Engineer: The target is a peptidyl-prolyl cis-trans isomerase: MPQESAPAPQEPQKPGSVSEVLGDRKPPKIEKPAGDPPAELKIEDEIVGEGAEAKAGDVLTVHYSGVAWSTGEEFDSSWPREPFQFVLGRGMVIEGWDEGLLGMKVGGRRRIIIPPQLGYGPAGAGDAIGPNETLIFVCDLVAAQPM
The starting design is a 66-residue minibinder: QEEEEEEEILEKLLEIFLEKREQGYKPPPFNEWKEVFQKFLGDEEFSKEIFEKVKQKLIELFAKEQ

Computed backbone of the complex, before any changes:
């Protein structure tokens, strides 16, 4: 049974679960883009979170959906699975994520449009991401924990 | 016995990932991490538990960088 009268917020607690932080949030719907992609990283907060601000070196827990600009097709989503964890700003993920998620607040939803040079470049990645592909990610930040 | 084999697989995967990073390769897409690691190790089978351990080790390593 969840406690209706949660304890006073003075004791350090584990990061909240997805439902505690994001509530009934649904996977994003990412519309097929039109026209030419932006040449530079584009960041748009769709929901500004009320929690901690993500800083370089934090371990982030993120739900995401990713769509290829050229096709409008989703190449990956964490929503059917669990959120993904990584260390921000340390090259564990593509540069577009390291740059694009900086400063995001826990509980928020951020759209990032990543040009190929900050993504997978001319080489692409496997079958899902072709050469010189612009990527659209919508990311929901579940936790940002300093290490 | 099985824990020792898992640890050897973990160490090998970590070495491959770090070597590729030092060579300037982009990190693989998240849904392809398991498949990419399998390519480095041939077609050796690879449990979800080992994959999660590799991810956790990567988090620990990257969290220690200054």
């Amino acid at each position: 049974m969840p406690q209706e009268s949660a304890p006073a917020p003075q004791e350090p607690q584990k990061p909240g679960s997805v439902s505690e932080v994001l509530g009934d949030r649904k996977p994003p719907k990412i519309e097929k883009p039109a026209g030419d992609p932006p040449a530079e990283l584009k960041i748009e907060d769709e929901i500004v979170g009320e929690g901690a601000e993500a800083k370089a070196g934090d371990v982030l827990t993120v739900h995401y959906s990713g769509v290829a600009w050229s096709t409008g097709e989703e190449f990956d989503s964490s929503w059917p699975r669990e959120p993904f964890q990584f260390v921000l700003g340390r090259g564990m993920v593509i540069e577009g994520w390291d740059e694009g998620l900086l400063g995001m607040k826990v509980g928020g939803r951020r759209r990032i449009i990543i040009p190929p040079q900050l993504g997978y470049g001319p080489a692409g990645a496997g079958d899902a991401i072709g050469p010189n592909e612009t990527l659209i990610f919508v990311c929901d930040l579940v936790a940002a924990q300093p290490m | 016995q099985e824990e020792e084999e898992e640890e050897e697989i973990l160490e090998k995967l970590l070495e491959i990932f770090l070597e590729k990073r030092e060579q300037g390769y982009k990190p693989p897409p998240f849904n392809e991490w398991k498949e990419v690691f399998q390519k480095f190790l041939g077609d050796e089978e690879f449990s979800k538990e080992i994959f999660e351990k590799v991810k956790q080790k990567l988090i620990e390593l990257f969290a220690k960088e200054q």
How does it sit?

Analyst: Every structure and binding outcome here is computed, and none is measured. The binder has three helices. The loop after the first lies along the target's M92, V93, I94 and Y120, the second meets an aromatic patch around F84, and the third crosses the strand bearing Q85 and V87.

Engineer: Does F30E/A63E cost us anything in binding?

Analyst: Yes, predicted binding falls sharply, and no reliable pose remains. F30, in the second helix, sat against the target's Y64, F84, V93 and W97, while A63, in the third, touched M147. Charge probably suits these greasy sites poorly, though either replacement could be responsible.

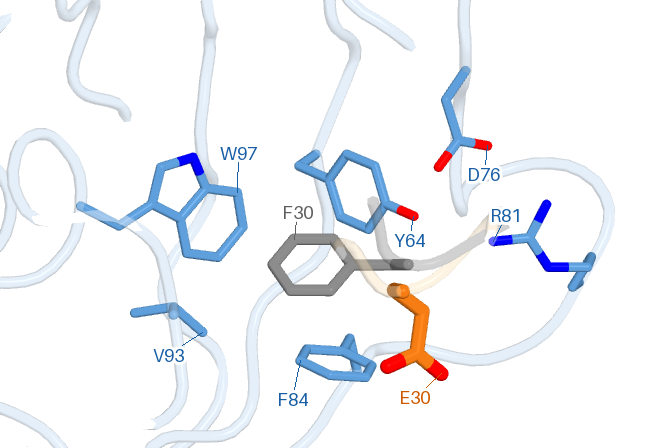
F30E laid onto the parent's pose near target Y64, F84 and W97, with the old side chain gray, the new one orange and target residues blue. Throughout, dashed lines are the polar contacts of just the one model drawn; the text goes by what most predictions agree on, which may be fewer bonds.

Engineer: Sum up R21T/Q56L/L58Y.

Analyst: Decline, predicted to be large. R21, in the first helix, hydrogen-bonded to the target's R90 backbone, which threonine is probably too short to reach. Q56 and L58, in the third, only grazed the target's Q85 and M92. The variant's placement is uncertain, and so is the cause.

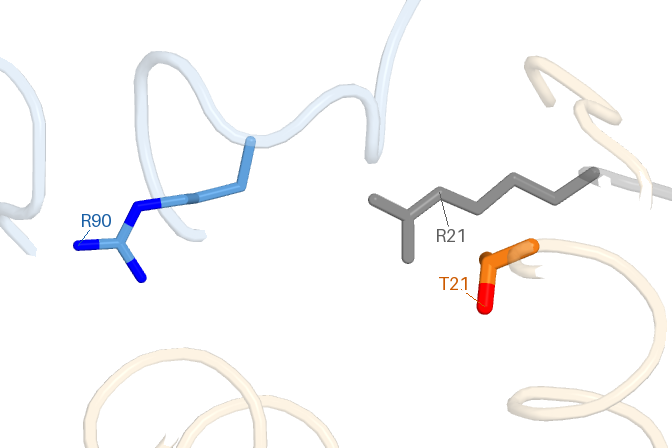
R21T beside target R90.

Engineer: Is F30M/E32K/A63F predicted to be the better binder?

Analyst: No, predicted worse, with no dependable pose. A flexible chain replaces the ring in the aromatic patch, a ring replaces alanine beside the target's M147, and the charge flips at second-helix position 32, which brushed A125 and G126. Their effects can't be separated.

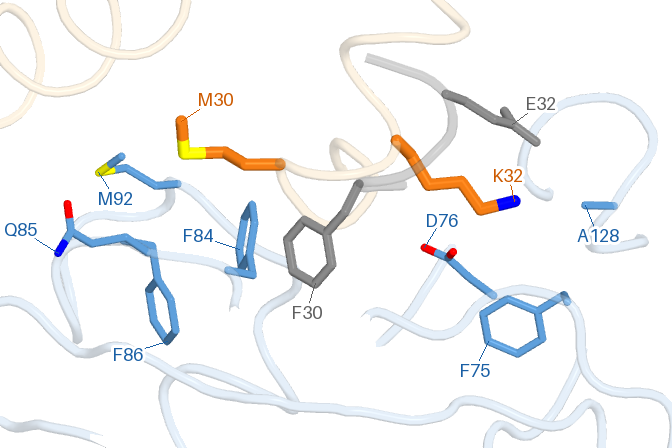
F30M/E32K with target residues including F75, D76 and F84.

Engineer: What does W33F/K48R/E52Q do to binding?

Analyst: It weakens predicted binding and leaves the pose unsettled. W33, in the second helix, lay against the target's F84 and M92, and a smaller ring may cover them less well. K48 and E52, in the third, were near the target's E82, where removing E52's like charge should, if anything, help.

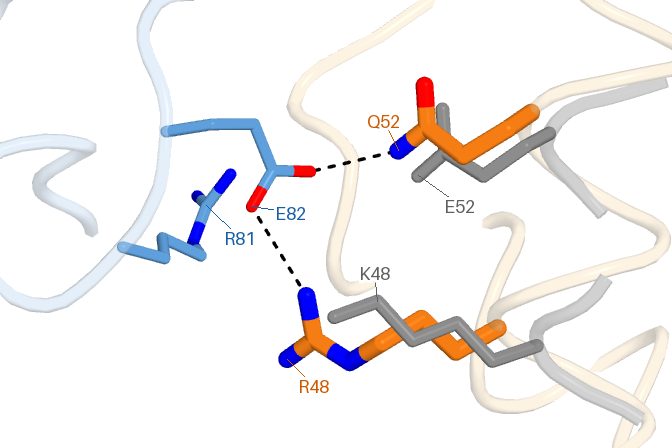
E52Q/K48R near target R81 and E82.

Engineer: Does L58W/I59V raise, lower or preserve binding?

Analyst: It lowers it, in the prediction. In the third helix, I59 rested on the target's V59, Q85, V87 and M92, while L58 skimmed M92. Tryptophan may be too bulky there, but no trustworthy pose shows this.

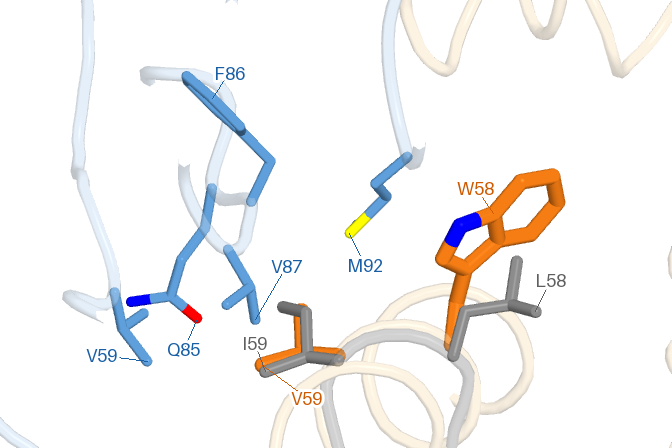
I59V/L58W near target V59, Q85, V87 and M92.

Engineer: Verdict on R21V/E65A?

Analyst: Neutral: predicted binding is about the same, so the parent stays. V21 gives up the hydrogen bond to the target's R90 and only grazes G91. In the tail, A65 keeps its bond to R90, which runs through the binder's backbone. Binder K26 trades its hydrogen bond to G119 for others to G91 and Y120, perhaps compensating.

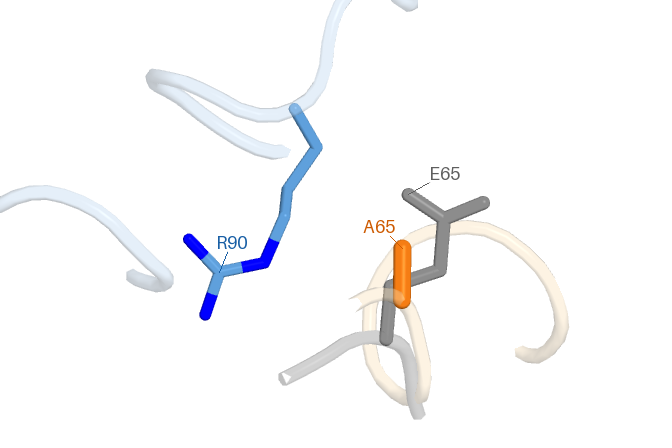
E65A beside target R90.

Engineer: Does F30L cost us any binding?

Analyst: No, it brings a large predicted gain and becomes the parent. Leucine keeps phenylalanine's contacts with the target's Y64, F84 and W97, dropping V93. The contacts alone don't explain the gain; a compact, branched hydrophobe may simply fit among those rings more comfortably.

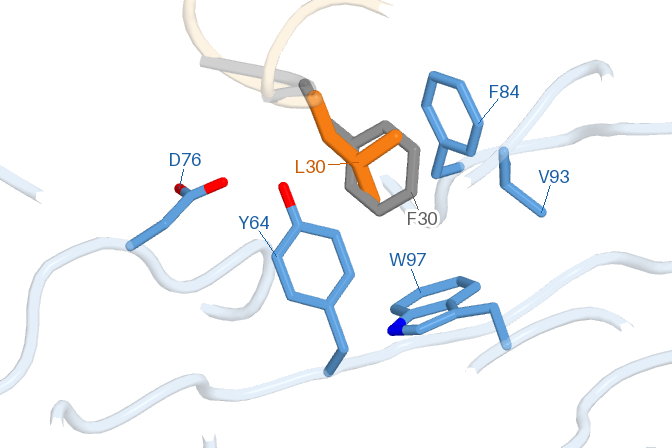
F30L among target Y64, F84, V93 and W97.

Engineer: A verdict on P27D/I59V?

Analyst: Decline, a steep one by prediction, with no clear pose. Loop residue P27 nestled against the target's M92, V93 and I94. Aspartate puts charge on that nonpolar surface and loosens the backbone, though the shortening at 59 clouds the attribution.

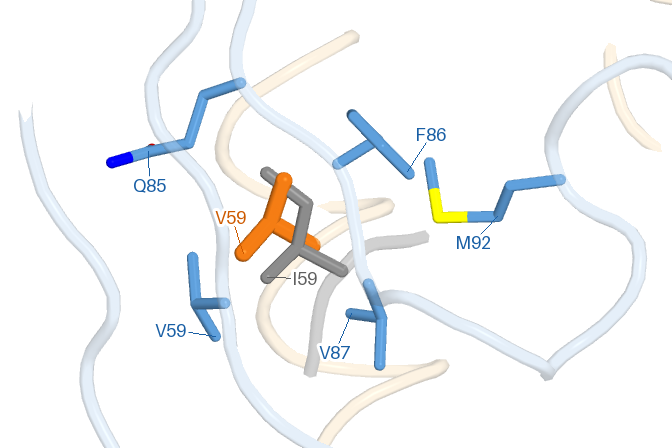
I59V near target V59, Q85, F86 and V87.

Engineer: Is K48Y/F62W predicted to bind better?

Analyst: No, predicted far worse, and it has no convincing placement. K48 had no stable target contact, whereas F62, late in the third helix, pressed on the target's V87, R90 and M92. Crowding by tryptophan is plausible, but it isn't tested alone.

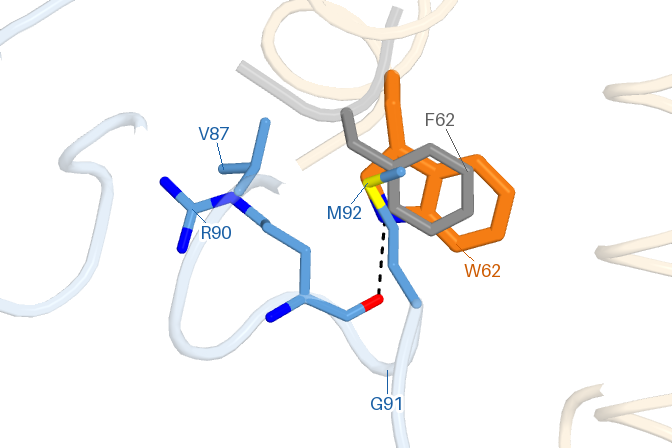
F62W near target V87, R90 and M92.

Engineer: What does E52Q/L58F/E65Y do?

Analyst: It strengthens predicted binding, and this variant is the new parent. Neutral Q52 hydrogen-bonds to the target's E82, and binder K48 forms a salt bridge there. F58 now packs against M92, joined by the binder's first-helix F17. Y65 loses the backbone bond to R90, and a few contacts at binder positions 27, 29 and 33 lapse. Better charge matching and fuller cover of M92 may both contribute.

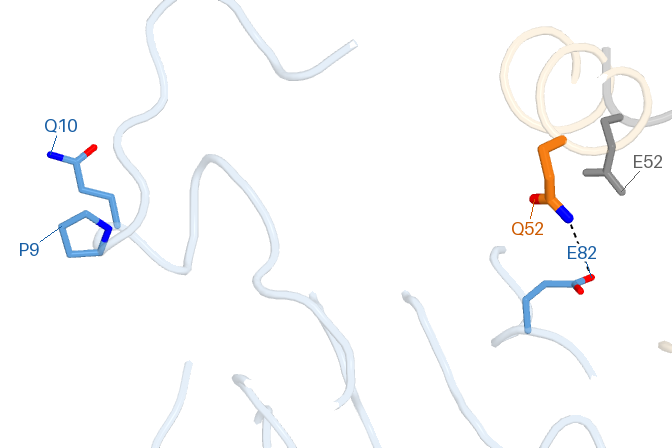
E52Q with target E82, P9 and Q10.

Engineer: Does P27D alone raise, lower or preserve binding?

Analyst: It lowers predicted binding drastically, leaving no credible pose. This replacement is enough to do the damage, presumably because it removes a rigid, nonpolar ring from the target's M92, V93 and I94.

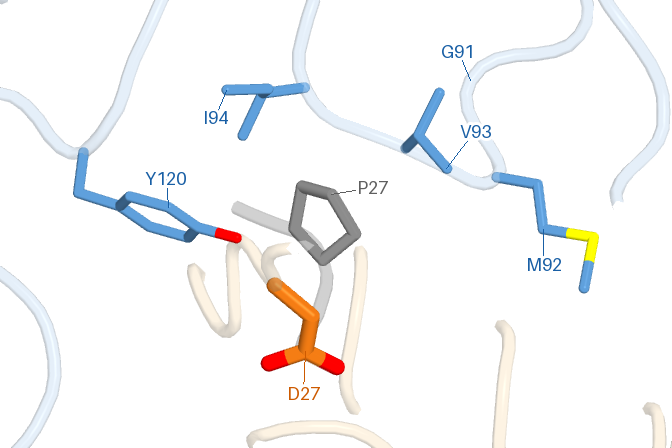
P27D laid onto the parent's pose near target M92, V93 and I94.

Engineer: Verdict on P27G/F51W?

Analyst: Detrimental, heavily so in the prediction, with the pose undetermined. Glycine adds no charge but also forfeits proline's packing and stiffness. Third-helix F51 scarcely reached the target's E82, although enlarging it could still share the blame.

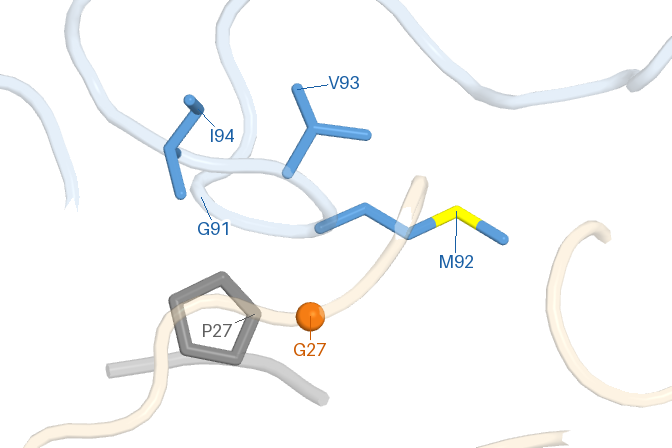
P27G near target M92, V93 and I94.

Engineer: Does I59V/F62V cost us anything?

Analyst: No, predicted binding improves, and the pair is carried forward. Binder V59 keeps the target's V59, Q85 and M92 and adds F86, while V62 retains V87, R90 and M92. Binder K55 gains a hydrogen bond to the P83 backbone and A63 reaches V87, though K26 loses a salt bridge to E95. Smaller side chains may let the helix settle closer. I59V also appeared in losing variants, so its partners seem to matter.

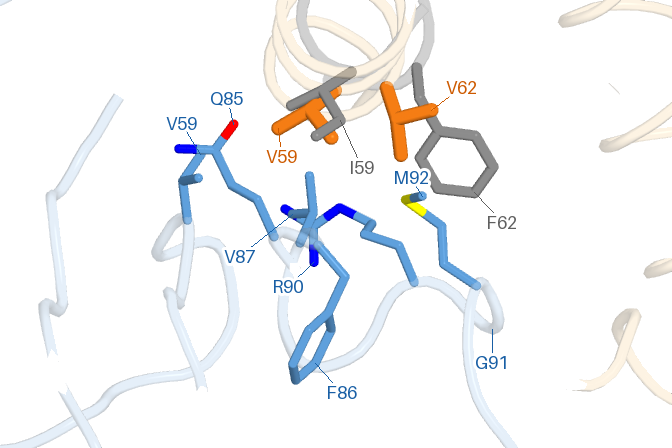
I59V/F62V against target Q85, F86, V87, R90 and M92.

Engineer: P29G/N31F?

Analyst: Decline, predicted to be severe, with no firm pose. Loop residue P29 lay on the target's Y120, and second-helix N31 against D76. Glycine removes a ring contact, and phenylalanine is an unlikely partner for an acid; either could matter.

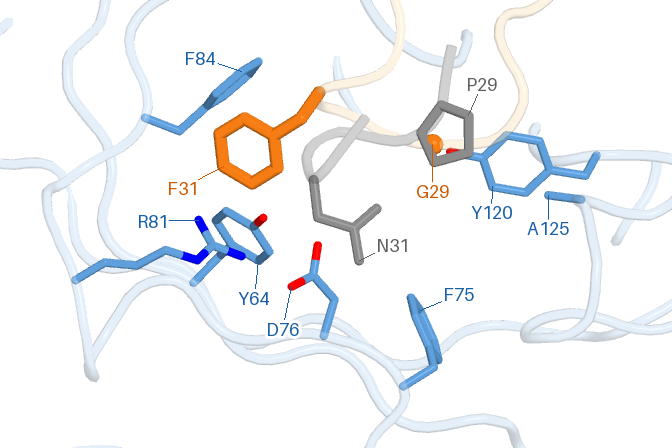
N31F/P29G near target D76 and Y120.

Engineer: Is P28A predicted to be the better binder?

Analyst: No, predicted far worse. This loop proline hardly met the target's Y120. Alanine packs on F84 and V93 and makes backbone hydrogen bonds to I94 and Y120, but the pose shifts and binder K26 loses its hold on G119 and Y120. P28 probably serves by shaping the loop, and new contacts don't guarantee a better design.

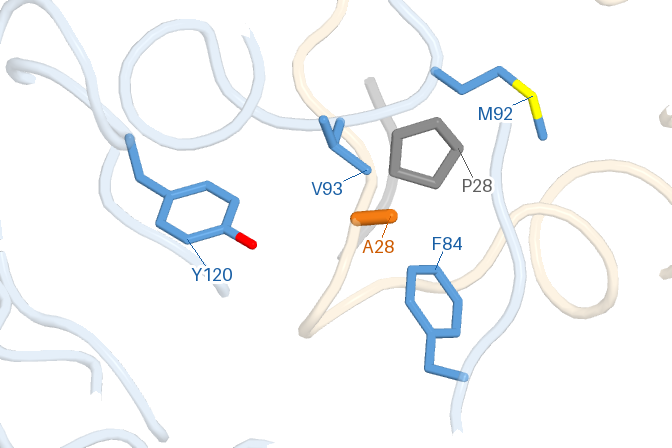
P28A near target F84, V93 and Y120, with the old binder laid onto the new pose.

Engineer: What does P29G do by itself?

Analyst: It greatly weakens predicted binding, even with N31 intact, and no reliable pose emerges. Proline stacks well on aromatic rings such as the target's Y120, and glycine likely sacrifices both that contact and the loop's rigidity.

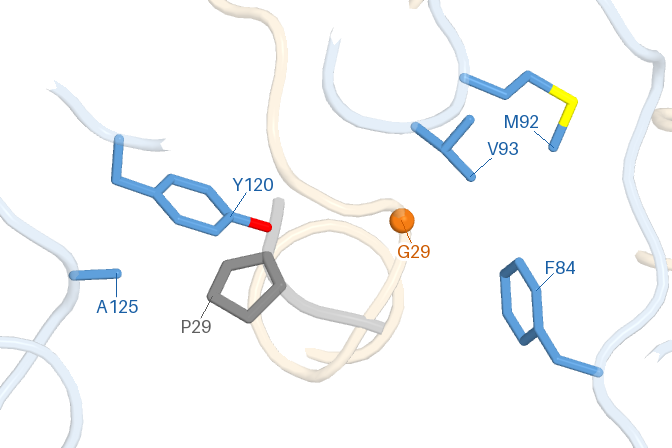
P29G laid onto the parent's pose near target Y120 and A125.

Engineer: Does K26R/P28A raise, lower or preserve binding?

Analyst: It lowers it markedly in the model. Loop residue K26 hydrogen-bonded to the target's Q117 and G119 backbones. In a shifted pose, arginine lies on G91, V93 and I94 instead, A28 again meets F84 and V93, and binder P27 loses its packing. P28A alone also moved the pose, so arginine's share is unclear.

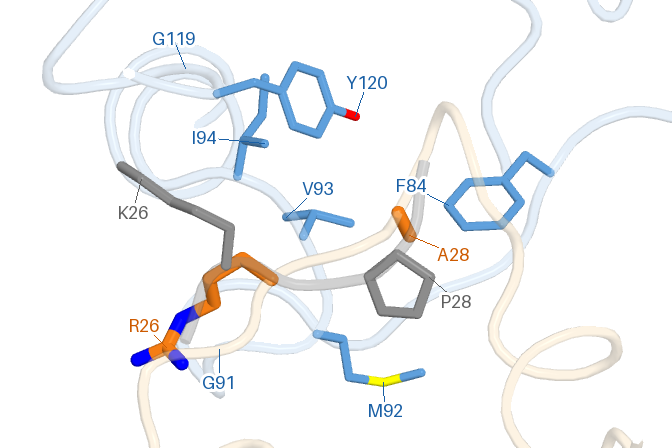
K26R/P28A near target F84, G91, V93 and I94.

Engineer: Verdict on K26R/P27D/N31F?

Analyst: Detrimental, with a large predicted loss and no settled pose. The parent's contacts with the target's G119, M92 and D76 are all at stake, but P27D alone could account for this.

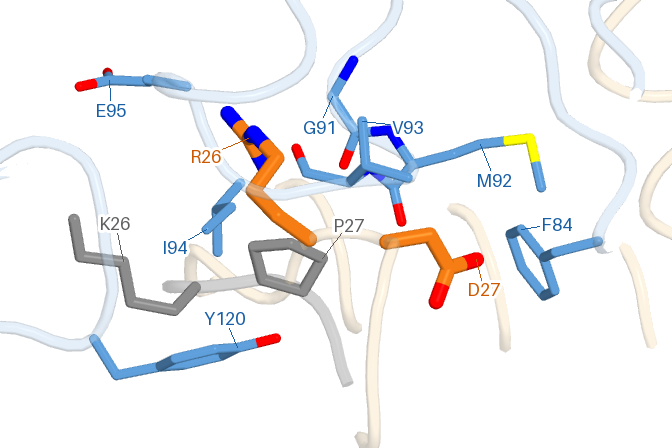
K26R/P27D laid onto the parent's pose near target M92, I94 and Y120.

Engineer: Does K26R/P27D/P29G cost us binding?

Analyst: Yes, predicted binding drops steeply, and placement is again uncertain. The loop loses the prolines that met the target's M92–I94 stretch and Y120. Each loss was damaging alone, so this says little about arginine.

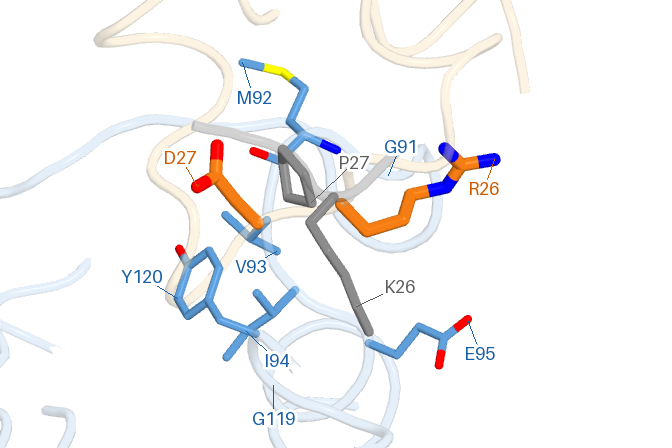
K26R/P27D/P29G laid onto the parent's pose, showing K26R and P27D near target V93, I94 and G119.

Engineer: Which design comes out best?

Analyst: The one carrying F30L/E52Q/L58F/I59V/F62V/E65Y, predicted to bind far better than the start, with a confidently modelled interface: QEEEEEEEILEKLLEIFLEKREQGYKPPPLNEWKEVFQKFLGDEEFSKEIFQKVKQKFVELVAKYQ

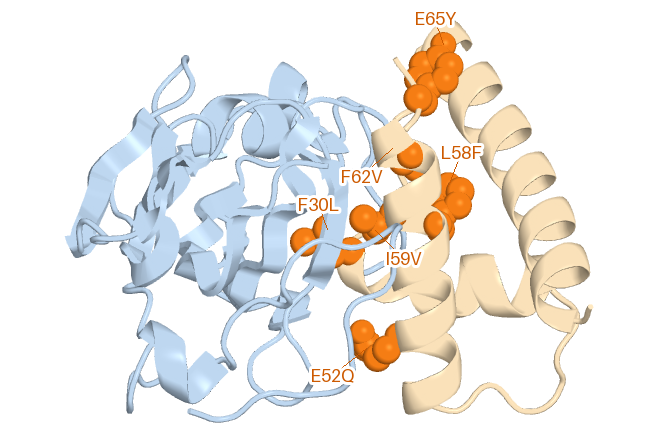
The final complex, with the target pale blue, the binder pale orange and side chains that differ from the start as orange spheres.

Engineer: What does this target want from a binder?

Analyst: The predictions favor prolines at binder positions 27, 28 and 29, lying along the target's M92–I94 stretch and Y120, with K26 reaching the Q117 and G119 backbones. They favor leucine at 30 in the Y64, F84 and W97 patch, the only gain traced to a single replacement. The best design also keeps N31 on D76 and W33 on F84 and M92.

On the third helix, the favored combinations put neutral glutamine at 52 near the target's E82, phenylalanine at 58 on M92, and valines at 59 and 62 over Q85–V87. The arginine at 21 and glutamate at 65 appear dispensable.

The predictions argue against replacing any of the loop prolines. Less certainly, since these came with other replacements, they argue against acids at 30 and 63 and tryptophan at 58 or 62.